Changes to an antibody Fv against a Roseobacteraceae Hpt domain

The target, an Hpt domain-containing protein from Roseobacteraceae (possibly just one domain of it): MIDWSHVRQLCLEVGAEDFDEVVELFFDEVADTISRIETLTDLSNLAEDMHFLKGSALSLGFSQMSQLCHEGEKAAEKGESDSVDIDAIIESYTLSKQEFLENYRLKLAA

The starting Fv, heavy and light variable domains: VH: QVQLQESGPGLVKPSETLSLTCSVSGASVKLNIWIWIRQPAGKGLEWIGRFFVFMPPVYNPSLRSRVTMSVDTSKNQFSLKLTSVTAADTAVYYCARVKLISSEGYGGDYWGQGTLVTVSS VL: DIQMTQSPATLSASVGDRVSITCRASQSVDIRLAWYQQKPGKAPKLLIYKASSLQSGVPSRFSGSGSGSEFTLTISSLQPDDFAIYYCQQSTVHTSTFGQGTKVEIK

Here is the predicted structure of the unmutated complex.
Amino acid sequence: MIDWSHVRQLCLEVGAEDFDEVVELFFDEVADTISRIETLTDLSNLAEDMHFLKGSALSLGFSQMSQLCHEGEKAAEKGESDSVDIDAIIESYTLSKQEFLENYRLKLAA
Amino acid sequence: QVQLQESGPGLVKPSETLSLTCSVSGASVKLNIWIWIRQPAGKGLEWIGRFFVFMPPVYNPSLRSRVTMSVDTSKNQFSLKLTSVTAADTAVYYCARVKLISSEGYGGDYWGQGTLVTVSS
Amino acid sequence: DIQMTQSPATLSASVGDRVSITCRASQSVDIRLAWYQQKPGKAPKLLIYKASSLQSGVPSRFSGSGSGSEFTLTISSLQPDDFAIYYCQQSTVHTSTFGQGTKVEIK
């Protein structure tokens, strides 16, 4: 579910001493968009939501979430926003976030 | 203390690219979220975009096709490019730091002093 | 896109007055609203974030209230330093928009 080699590369770019703070900022930014799509009634910006979540998921190595958001982005760009499986995206986010936060310090210890 | 300062040419010809740089001291560019805002003379504020080094930038939809943000972490600077400018792009341009104390971060708590960019033939 | 409408556009008041400025959003922005003060030739100064939280260093005569789509900035006793232009800003989702501004001027 998580591409740990990508996360390790991100950690190298950020710096080990700063990584916890950067992780916090990532989830603060993503949480805003996740909260919006949970209660979304206007789908006109969904392609942009999916694009943002896709890129954010790639940055954190959330491979499944990134693929789901990519498919959602393509569907929304074709005018099929109501076919986007928002619940699957939120579930993938929740599970990936839990796995990431529980393991990243151990996985990056070297 | 966090300080921001905009720099760039004050005059840009129509159809050319406006390029601005924000120099940051007292905070790390890669540990904060940054915004660009502009204000035409005698008018209100217009948000241009939001930038965090490790995530995709978010741009104002009305400007998205013409705007690019980038960073130079070695110089602790971030930058704005706006292509194909017209007289409507004449404004004071500000960089600012997003106040991100919680997941619901809002507004800019530190601003540069602003730099006027005039688009004129 | 979320439109932010401030009222009034101009407010004439005297030192010591209680003044209120309203900001209305075209759709709910929850509490993701900030208020700024701007004086001529200066950058905006953050007063209120998260609709009602006072920024450090801002006098306690400033307060914010509201949630969802209607918000109010109140100055409980107007001081000479408070004559300025005030802006609200929403920062939800993928866009941020400012209100058109409210000028508070001396009567």
């Amino acid at each position: 579910m998580i591409d740990w080699s990508h996360v390790r590369q991100l950690c190298l770019e950020v710096g080990a001493e700063d990584f916890d703070e950067v992780v916090e900022l990532f989830f603060d930014e993503v949480a805003d968009t996740i909260s919006r799509i949970e209660t979304l009634t206007d789908l006109s910006n969904l392609a942009e939501d999916m694009h943002f979540l896709k890129g954010s998921a790639l940055s954190l190595g959330f491979s499944q979430m990134s693929q789901l958001c990519h498919e959602g982005e393509k569907a929304a760009e074709k005018g099929e926003s109501d076919s986007v499986d928002i619940d699957a995206i939120i579930e993938s986010y929740t599970l990936s976030k839990q796995e990431f936060l529980e393991n990243y310090r151990l996985k990056l210890a070297a | 203390q966090v300080q921001l300062q905009e720099s760039g040419p004050g005059l840009v010809k129509p159809s050319e690219t406006l390029s601005l740089t924000c120099s940051v001291s007292g905070a790390s560019v890669k540990l904060n979220i940054w915004i660009w805002i502009r204000q035409p003379a005698g008018k209100g504020l217009e948000w241009i975009g939001r930038f965090f080094v490790f995530m995709p930038p978010v741009y104002n939809p009305s400007l998205r096709s013409r705007v690019t943000m980038s960073v130079d972490t070695s110089k602790n600077q971030f930058s704005l490019k706006l292509t194909s400018v017209t007289a409507a792009d004449t404004a004071v341009y500000y960089c600012a730091r997003v106040k991100l104390i919680s997941s619901e971060g809002y507004g800019g708590d530190y601003w540069g002093q602003g730099t006027l960019v005039t688009v004129s033939s | 896109d979320i439109q932010m409408t401030q009222s009034p556009a101009t407010l004439s008041a005297s030192v010591g007055d209680r003044v209120s400025i309203t900001c209305r959003a075209s759709q709910s922005v929850d509490i993701r609203l900030a208020w700024y003060q701007q004086k001529p030739g200066k950058a905006p100064k953050l007063l209120i974030y998260k609709a009602s939280s006072l920024q450090s260093g801002v006098p306690s005569r400033f307060s914010g209230s509201g949630s969802g789509s209607e918000f109010t900035l109140t100055i409980s006793s107007l001081q000479p330093d408070d004559f300025a232009i005030y802006y609200c800003q929403q920062s939800t989702v993928h866009t941020s928009t400012f209100g058109q501004g409210t000028k508070v001027e001396i009567k």

The site is almost entirely helical. Its nonpolar surface includes target L10, V14, V22, L25, F26 and F52, with acidic residues such as D18, D28, E29, D32, E48 and D49 alongside. At the start, heavy CDR-H2 covers much of the nonpolar part, while heavy R50, heavy R64 and light R32 form salt bridges with target E29, E48 and D32, respectively.

Every structure and every verdict on binding here is computed, not measured. Numbering is sequential along each chain, and binder residues are marked heavy or light. Each trial modifies the incumbent, the best design so far, and is compared with it.

Trial 1. Heavy S103G removes a CDR-H3 side chain that rests against target D28. The complex is predicted to be about as tight as the incumbent's. The glycine only grazes target D28 and E29, and heavy L100 loses contact with target L25. The serine seems to contribute little, and the starting design stays.

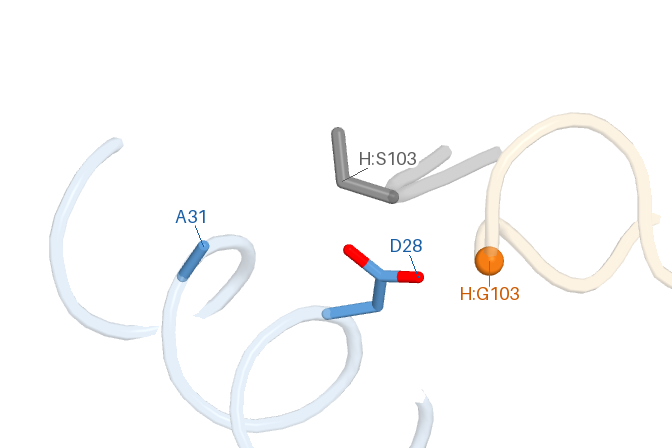
Heavy S103G near target D28 and A31, with the old side chain in gray, the new one in orange and target residues in blue. The close-ups each come from a single predicted structure, whose polar contacts are dashed; the text counts only contacts that most of the models share.

Trial 2. Heavy M55L + heavy L100R alters a CDR-H2 methionine lying on target F26, E29 and F52, and a CDR-H3 leucine lying on target L25 and D28. After these changes, the binder is expected to gain affinity. Heavy L55 contacts target F26, E29, V30 and S56, while heavy R100 keeps the contact with target L25 and forms a salt bridge with E21. Heavy F52 also reaches target V22, and heavy P56 reaches target F52. A compact hydrophobe may fit the helices well, and arginine suits their acidic surroundings, but the credit cannot be divided. Both changes are carried forward.

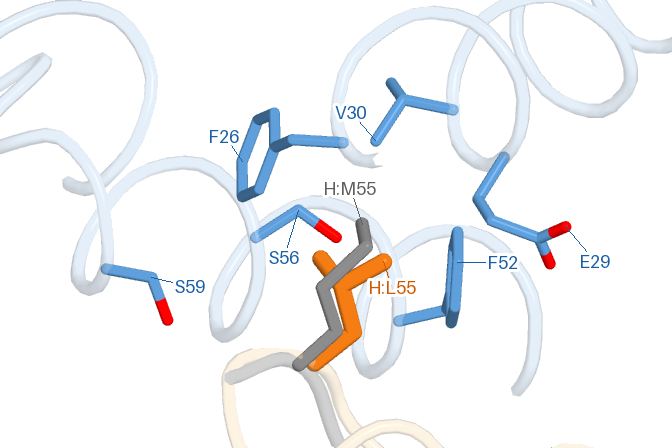
Heavy M55L among target F26, E29, V30, F52, S56 and S59.

Trial 3. Light H94L replaces a CDR-L3 histidine that, in the incumbent, hydrogen-bonds to target T33 and D49 and leans on R36. If this change is applied, predicted binding stays flat. The leucine gives up those contacts and settles against target F52, so nonpolar packing may be making up for the lost hydrogen bonds. The histidine is retained.

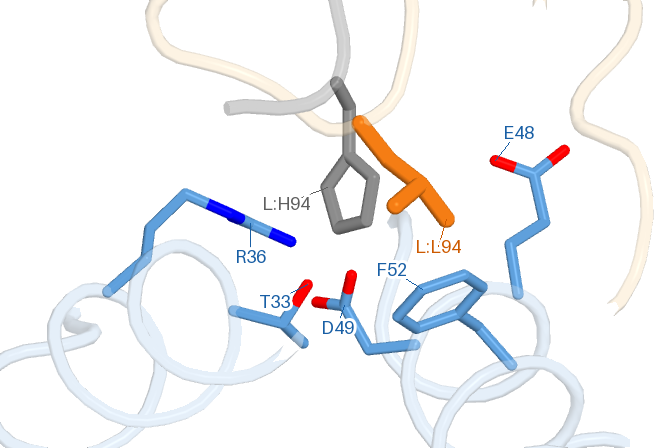
Light H94L with target T33, R36, E48, D49 and F52.

Trial 4. Heavy F52Y adds a hydroxyl to the CDR-H2 ring that sits on target V22 and L25. As a result, affinity is predicted to fall. The tyrosine keeps target L25 but loses V22. New contacts elsewhere, including a salt bridge from heavy R100 to target D28 and a hydrogen bond from heavy S103 to target D32, do not compensate. A polar tip is probably unwelcome on this greasy patch, and the phenylalanine stays.

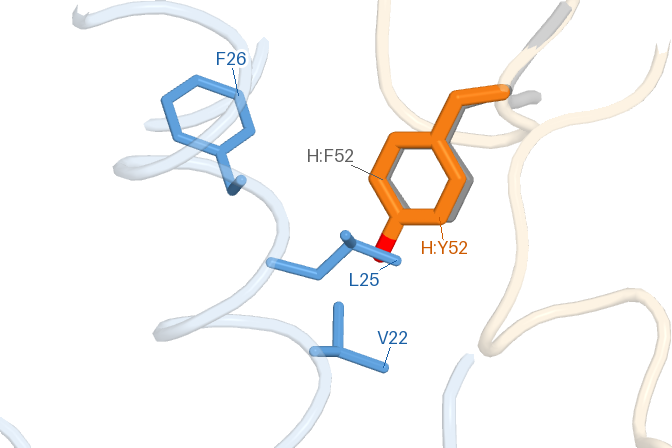
Heavy F52Y beside target V22, L25 and F26.

Trial 5. Heavy S102T + light T92D changes a CDR-H3 serine that just brushes target D28 and a CDR-L3 threonine with no persistent target contact. Modelled binding improves with this pair. Neither new residue holds a contact with the target, but light H94 now packs against target N45, E48 and D49. The effect may be indirect, through the way the loops sit, though the contacts do not establish this or show which change matters. Both enter the incumbent.

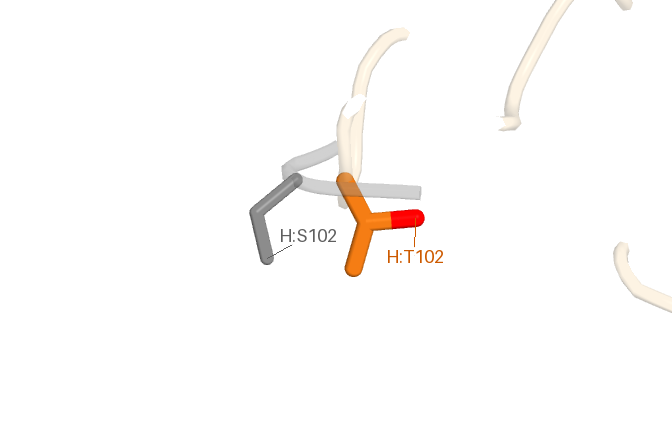
Heavy S102T, with the old binder laid onto the new pose and no target residue close enough to draw.

Trial 6. Heavy R50Y replaces the CDR-H2 arginine that forms a salt bridge with target E29. This change is predicted to be detrimental to binding. The tyrosine scarcely reaches the glutamate, heavy L55 loses target V30, and light H94 loses target N45. The likely cost is leaving a carboxylate in the middle of the interface without this positive partner. The arginine remains.

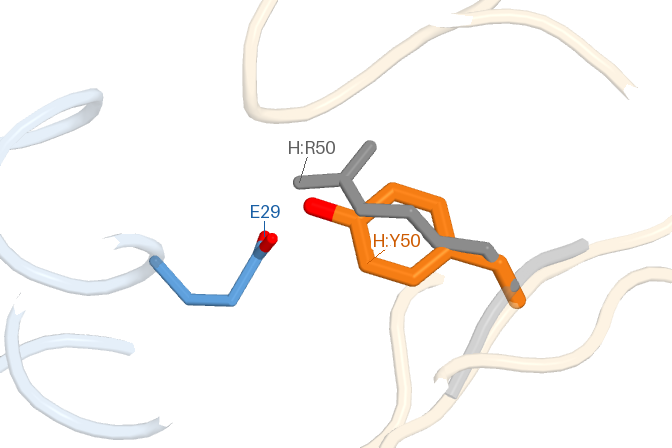
Heavy R50Y and target E29.

Trial 7. Heavy S103Y puts a large ring where the serine only skims target D28, A31 and D32. The resulting complex is computed to be about as tight as the incumbent's. The tyrosine does pack against target D32, to no evident benefit. With glycine also neutral, this looks like a tolerant position at the rim, and the serine is kept.

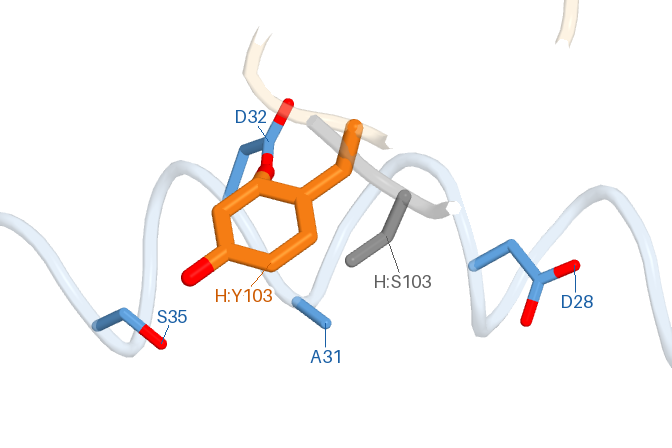
Heavy S103Y near target D28, A31, D32 and S35.

Trial 8. Heavy L55F + heavy Y106V changes the leucine now nestled among target F26, E29, V30, F52 and S56, and a CDR-H3 tyrosine that packs on and hydrogen-bonds to target D32. After these changes, the binder shows a large predicted loss of affinity. Heavy F55 retains only target F26 and E29, and heavy V106 makes no lasting contact. Heavy P56 also loses target F52, and light V93 and H94 no longer pack on target R36. An oversized ring, the missing hydrogen bond, or both could be responsible. Neither change is kept.

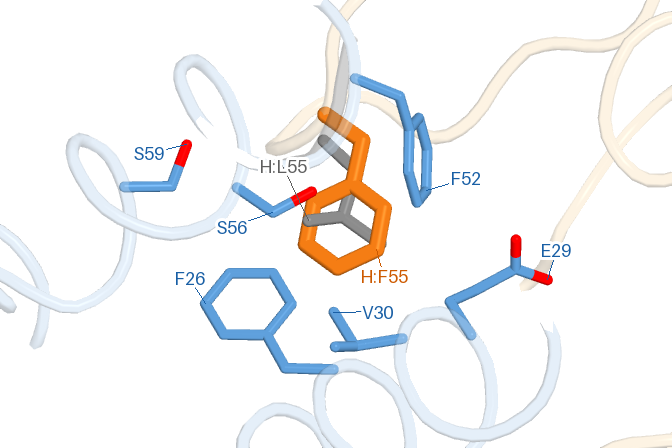
Heavy L55F among target F26, E29, V30, F52, S56 and S59.

Trial 9. Heavy R100Q neutralizes an arginine that, in this incumbent, lies along target L25 and pairs with D28. If the change is made, binding is expected to go down. Glutamine finds no stable contact with the target, presumably because it has neither the reach nor the charge. Made alone, this change shows that the arginine contributes in the model, and it stays.

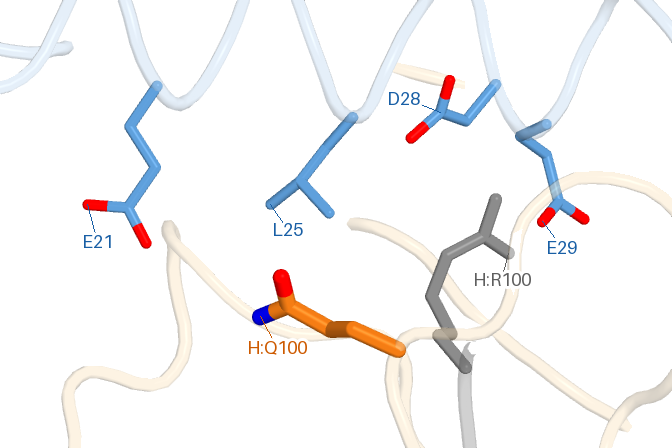
Heavy R100Q with target E21, L25, D28 and E29.

Trial 10. Heavy R50F exchanges the arginine paired with target E29 for a wholly nonpolar ring. As a result, a great deal of predicted affinity is lost. The ring hardly touches target E29, heavy L55 loses target V30, and light H94 loses target N45 and E48. Phenylalanine may fare worse than tyrosine because it offers the carboxylate's surroundings no polar group at all. The incumbent stands.

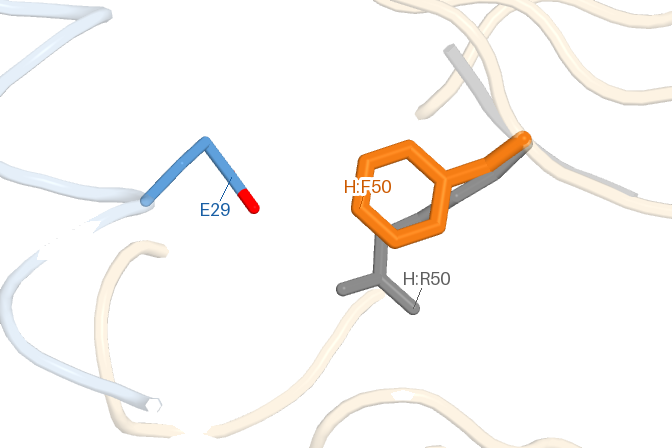
Heavy R50F and target E29.

Trial 11. Heavy L55M + heavy R100T restores methionine at the position touching target F26, E29, V30, F52 and S56, and replaces the arginine on target L25 and D28. Predicted binding worsens with this combination. Methionine keeps all of those contacts except target S56, whereas threonine loses the salt bridge and only grazes target L25. Elsewhere, heavy K30 packs on target V14 and light H94 loses target E48. Given trial 9, removing the arginine could explain the drop, so this says little about methionine versus leucine. The pair is discarded.

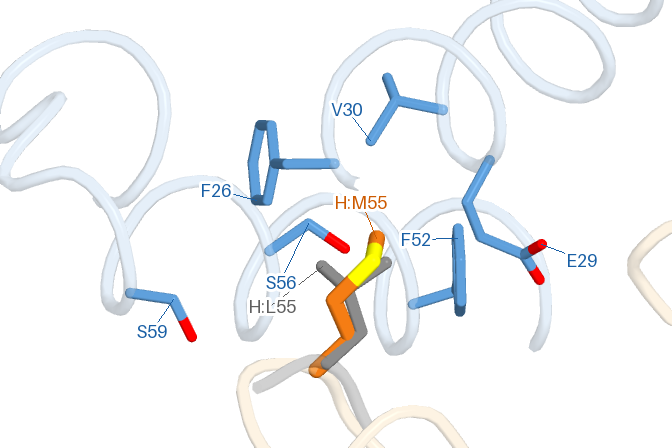
Heavy L55M among target F26, E29, V30, F52, S56 and S59.

Trial 12. Heavy L55Y + heavy S103T changes that same well-packed leucine and the serine skimming target D28, A31 and D32. Together they are predicted to be strongly detrimental. Heavy Y55 hydrogen-bonds to target E29 and still touches F52 and S56, but loses F26 and V30. Heavy T103 just brushes target D28, and the salt bridge from heavy K30 to target D18 disappears. Since heavy 103 tolerates both glycine and tyrosine, suspicion falls on a ring too bulky for heavy 55, although that change is not tested alone. Neither is adopted.

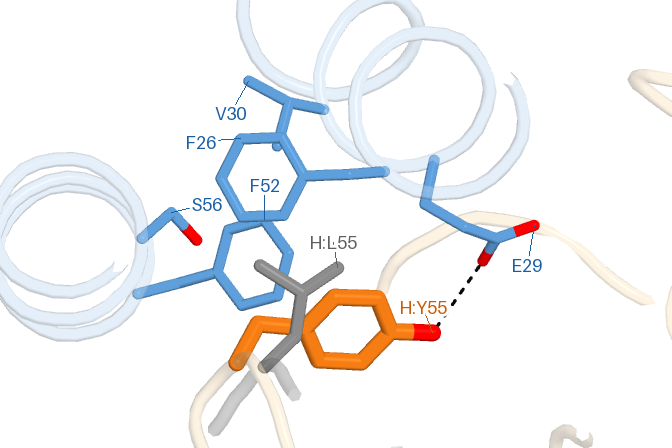
Heavy L55Y among target F26, E29, V30, F52 and S56.

Trial 13. Heavy R100D + light D92G reverses the charge of the residue on target L25 and D28, and removes an aspartate with no regular target contact. The modelled complex is much looser than the incumbent's. Heavy D100 makes no steady contact, though heavy I101 now reaches target L25. Light G92 barely meets target R36, light H94 loses its hold on that arginine, and light V93 loses target D32. Repulsion between heavy D100 and the acidic helix is plausible, but a disturbed CDR-L3 may also contribute. The incumbent is unchanged.

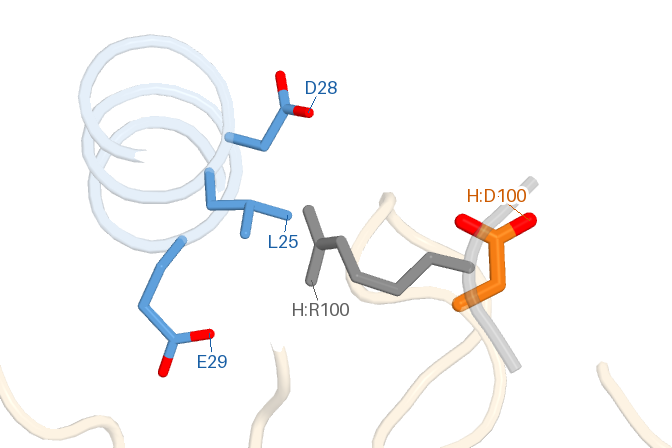
Heavy R100D near target L25, D28 and E29.

Trial 14. Heavy L31Y + light H94Y replaces a CDR-H1 leucine resting on target D18, and the histidine that hydrogen-bonds to target R36 and D49 and packs against N45 and E48. After these changes, predicted affinity drops steeply. The complex cannot be modelled with confidence, so there are no new contacts to interpret. Extra bulk at either position could be the trouble, but that is conjecture. Both changes are dropped.

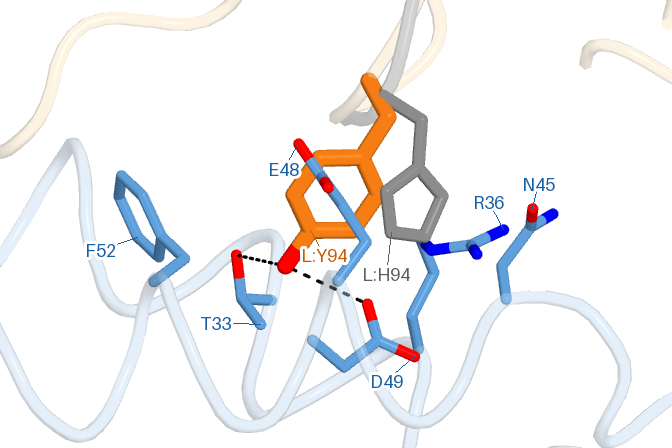
Light H94Y with target T33, R36, N45, E48, D49 and F52.

Trial 15. Heavy F54Y adds a hydroxyl to the CDR-H2 residue whose ring packs on target L10, V14 and V22 and whose backbone hydrogen-bonds to target S59. If this is applied, binding is predicted to go up. The tyrosine keeps all the same contacts, and heavy R100 gains a hydrogen bond to the backbone of target D28. Unlike heavy 52, this position apparently has room for a hydroxyl, though the local contacts do not explain why it helps. The change joins the incumbent.

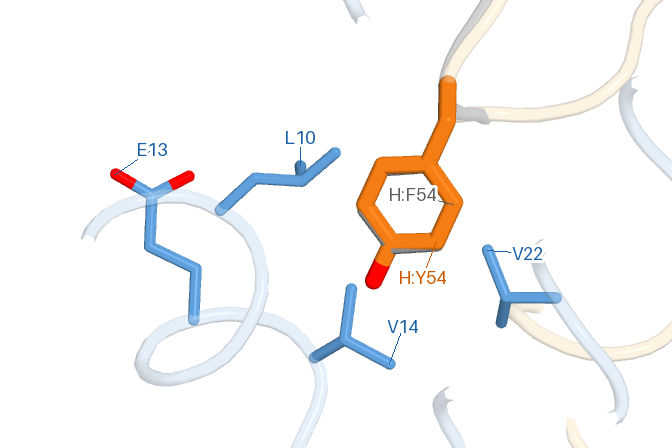
Heavy F54Y beside target L10, E13, V14 and V22.

Trial 16. Light D30G + light Q55E changes residues in CDR-L1 and CDR-L2, neither in sustained contact with the target. As a result, predicted affinity is neither gained nor lost. The new residues also stay clear of the target, and the only addition is heavy Y106 packing on target E29. These positions probably lie too far out to matter much, and the pair is not carried forward.

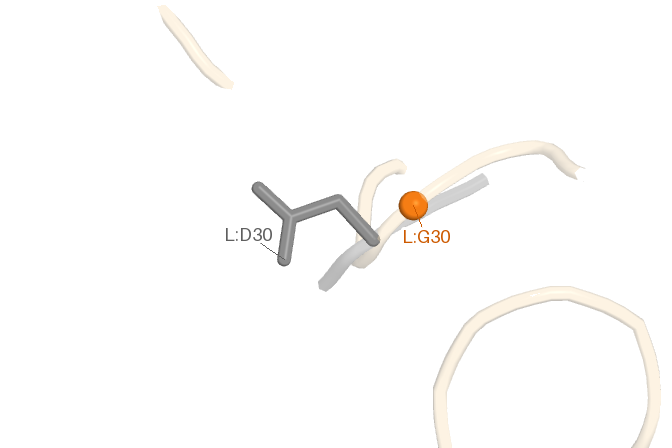
Light D30G, with no target residue close enough to draw.

Trial 17. Light I31K + light H94L replaces a CDR-L1 isoleucine with no steady target contact, and the histidine that hydrogen-bonds to target R36 and D49 and touches N45. Computed binding worsens with these changes. Light K31 does not engage the target, while light L94 packs on target R36, N45 and D49 without hydrogen bonds. Light H94L alone is neutral in trial 3, so either the lysine is costly or the histidine matters more in this later background. The incumbent stays.

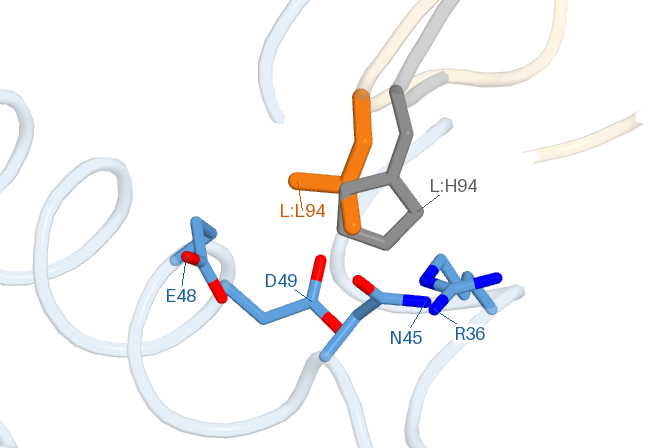
Light H94L with target R36, N45, E48 and D49.

Trial 18. Heavy R50S puts a small polar residue in place of the arginine paired with target E29. This change is predicted to weaken binding. Serine makes no lasting target contact, and light H94 loses both its hydrogen bond to target R36 and its packing on N45. Since a small replacement suffers as well as the aromatic ones, the missing salt bridge is the likeliest common cause. The arginine is kept.

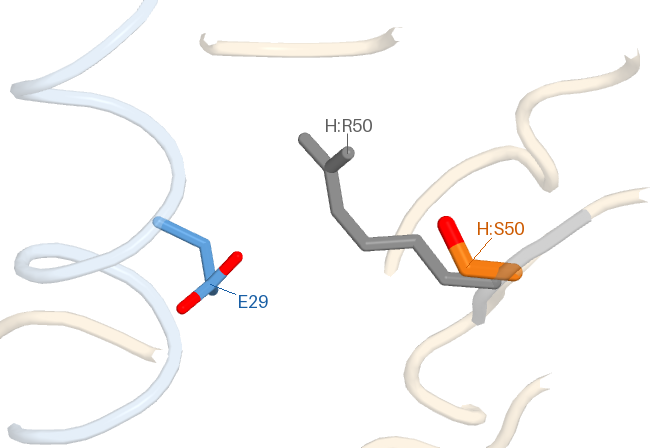
Heavy R50S and target E29.

The best design overall comes from trial 15. It carries heavy F54Y + heavy M55L + heavy L100R + heavy S102T + light T92D, and is predicted to bind far better than the start, with a confidently modelled interface.

Its sequence: VH: QVQLQESGPGLVKPSETLSLTCSVSGASVKLNIWIWIRQPAGKGLEWIGRFFVYLPPVYNPSLRSRVTMSVDTSKNQFSLKLTSVTAADTAVYYCARVKRITSEGYGGDYWGQGTLVTVSS VL: DIQMTQSPATLSASVGDRVSITCRASQSVDIRLAWYQQKPGKAPKLLIYKASSLQSGVPSRFSGSGSGSEFTLTISSLQPDDFAIYYCQQSDVHTSTFGQGTKVEIK

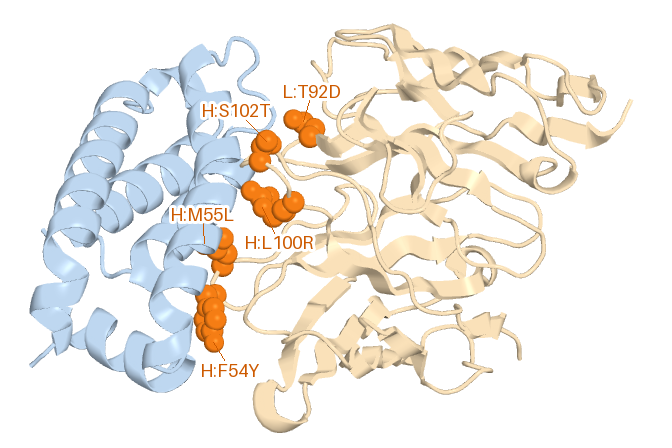
The whole final complex, with the target in pale blue, the binder in pale orange and side chains that differ from the start as orange spheres.

For this target, the predictions favor a closely fitted hydrophobic CDR-H2 supported by positive charges. Heavy 52 prefers phenylalanine to tyrosine on target V22, L25 and F26, whereas heavy 54 prefers tyrosine on target L10, V14 and V22. Heavy 55 does well with leucine among target F26, V30 and F52. Heavy 50 needs arginine opposite target E29, and arginine is also favored at heavy 100, where its partner shifts among target E21, D28 and E29 from model to model.

At the margins, heavy K30 and R64 pair with target D18 and E48, though neither is varied, and light H94 hydrogen-bonds to target R36 and D49. Heavy T102 and light D92 are favored as a pair, for unclear reasons, while heavy 103 appears permissive. The predictions argue against giving up either arginine at heavy 50 or 100. On the less direct evidence of paired changes, they also discourage an acid at heavy 100, an aromatic ring at heavy 55, and tyrosines at both heavy 31 and light 94.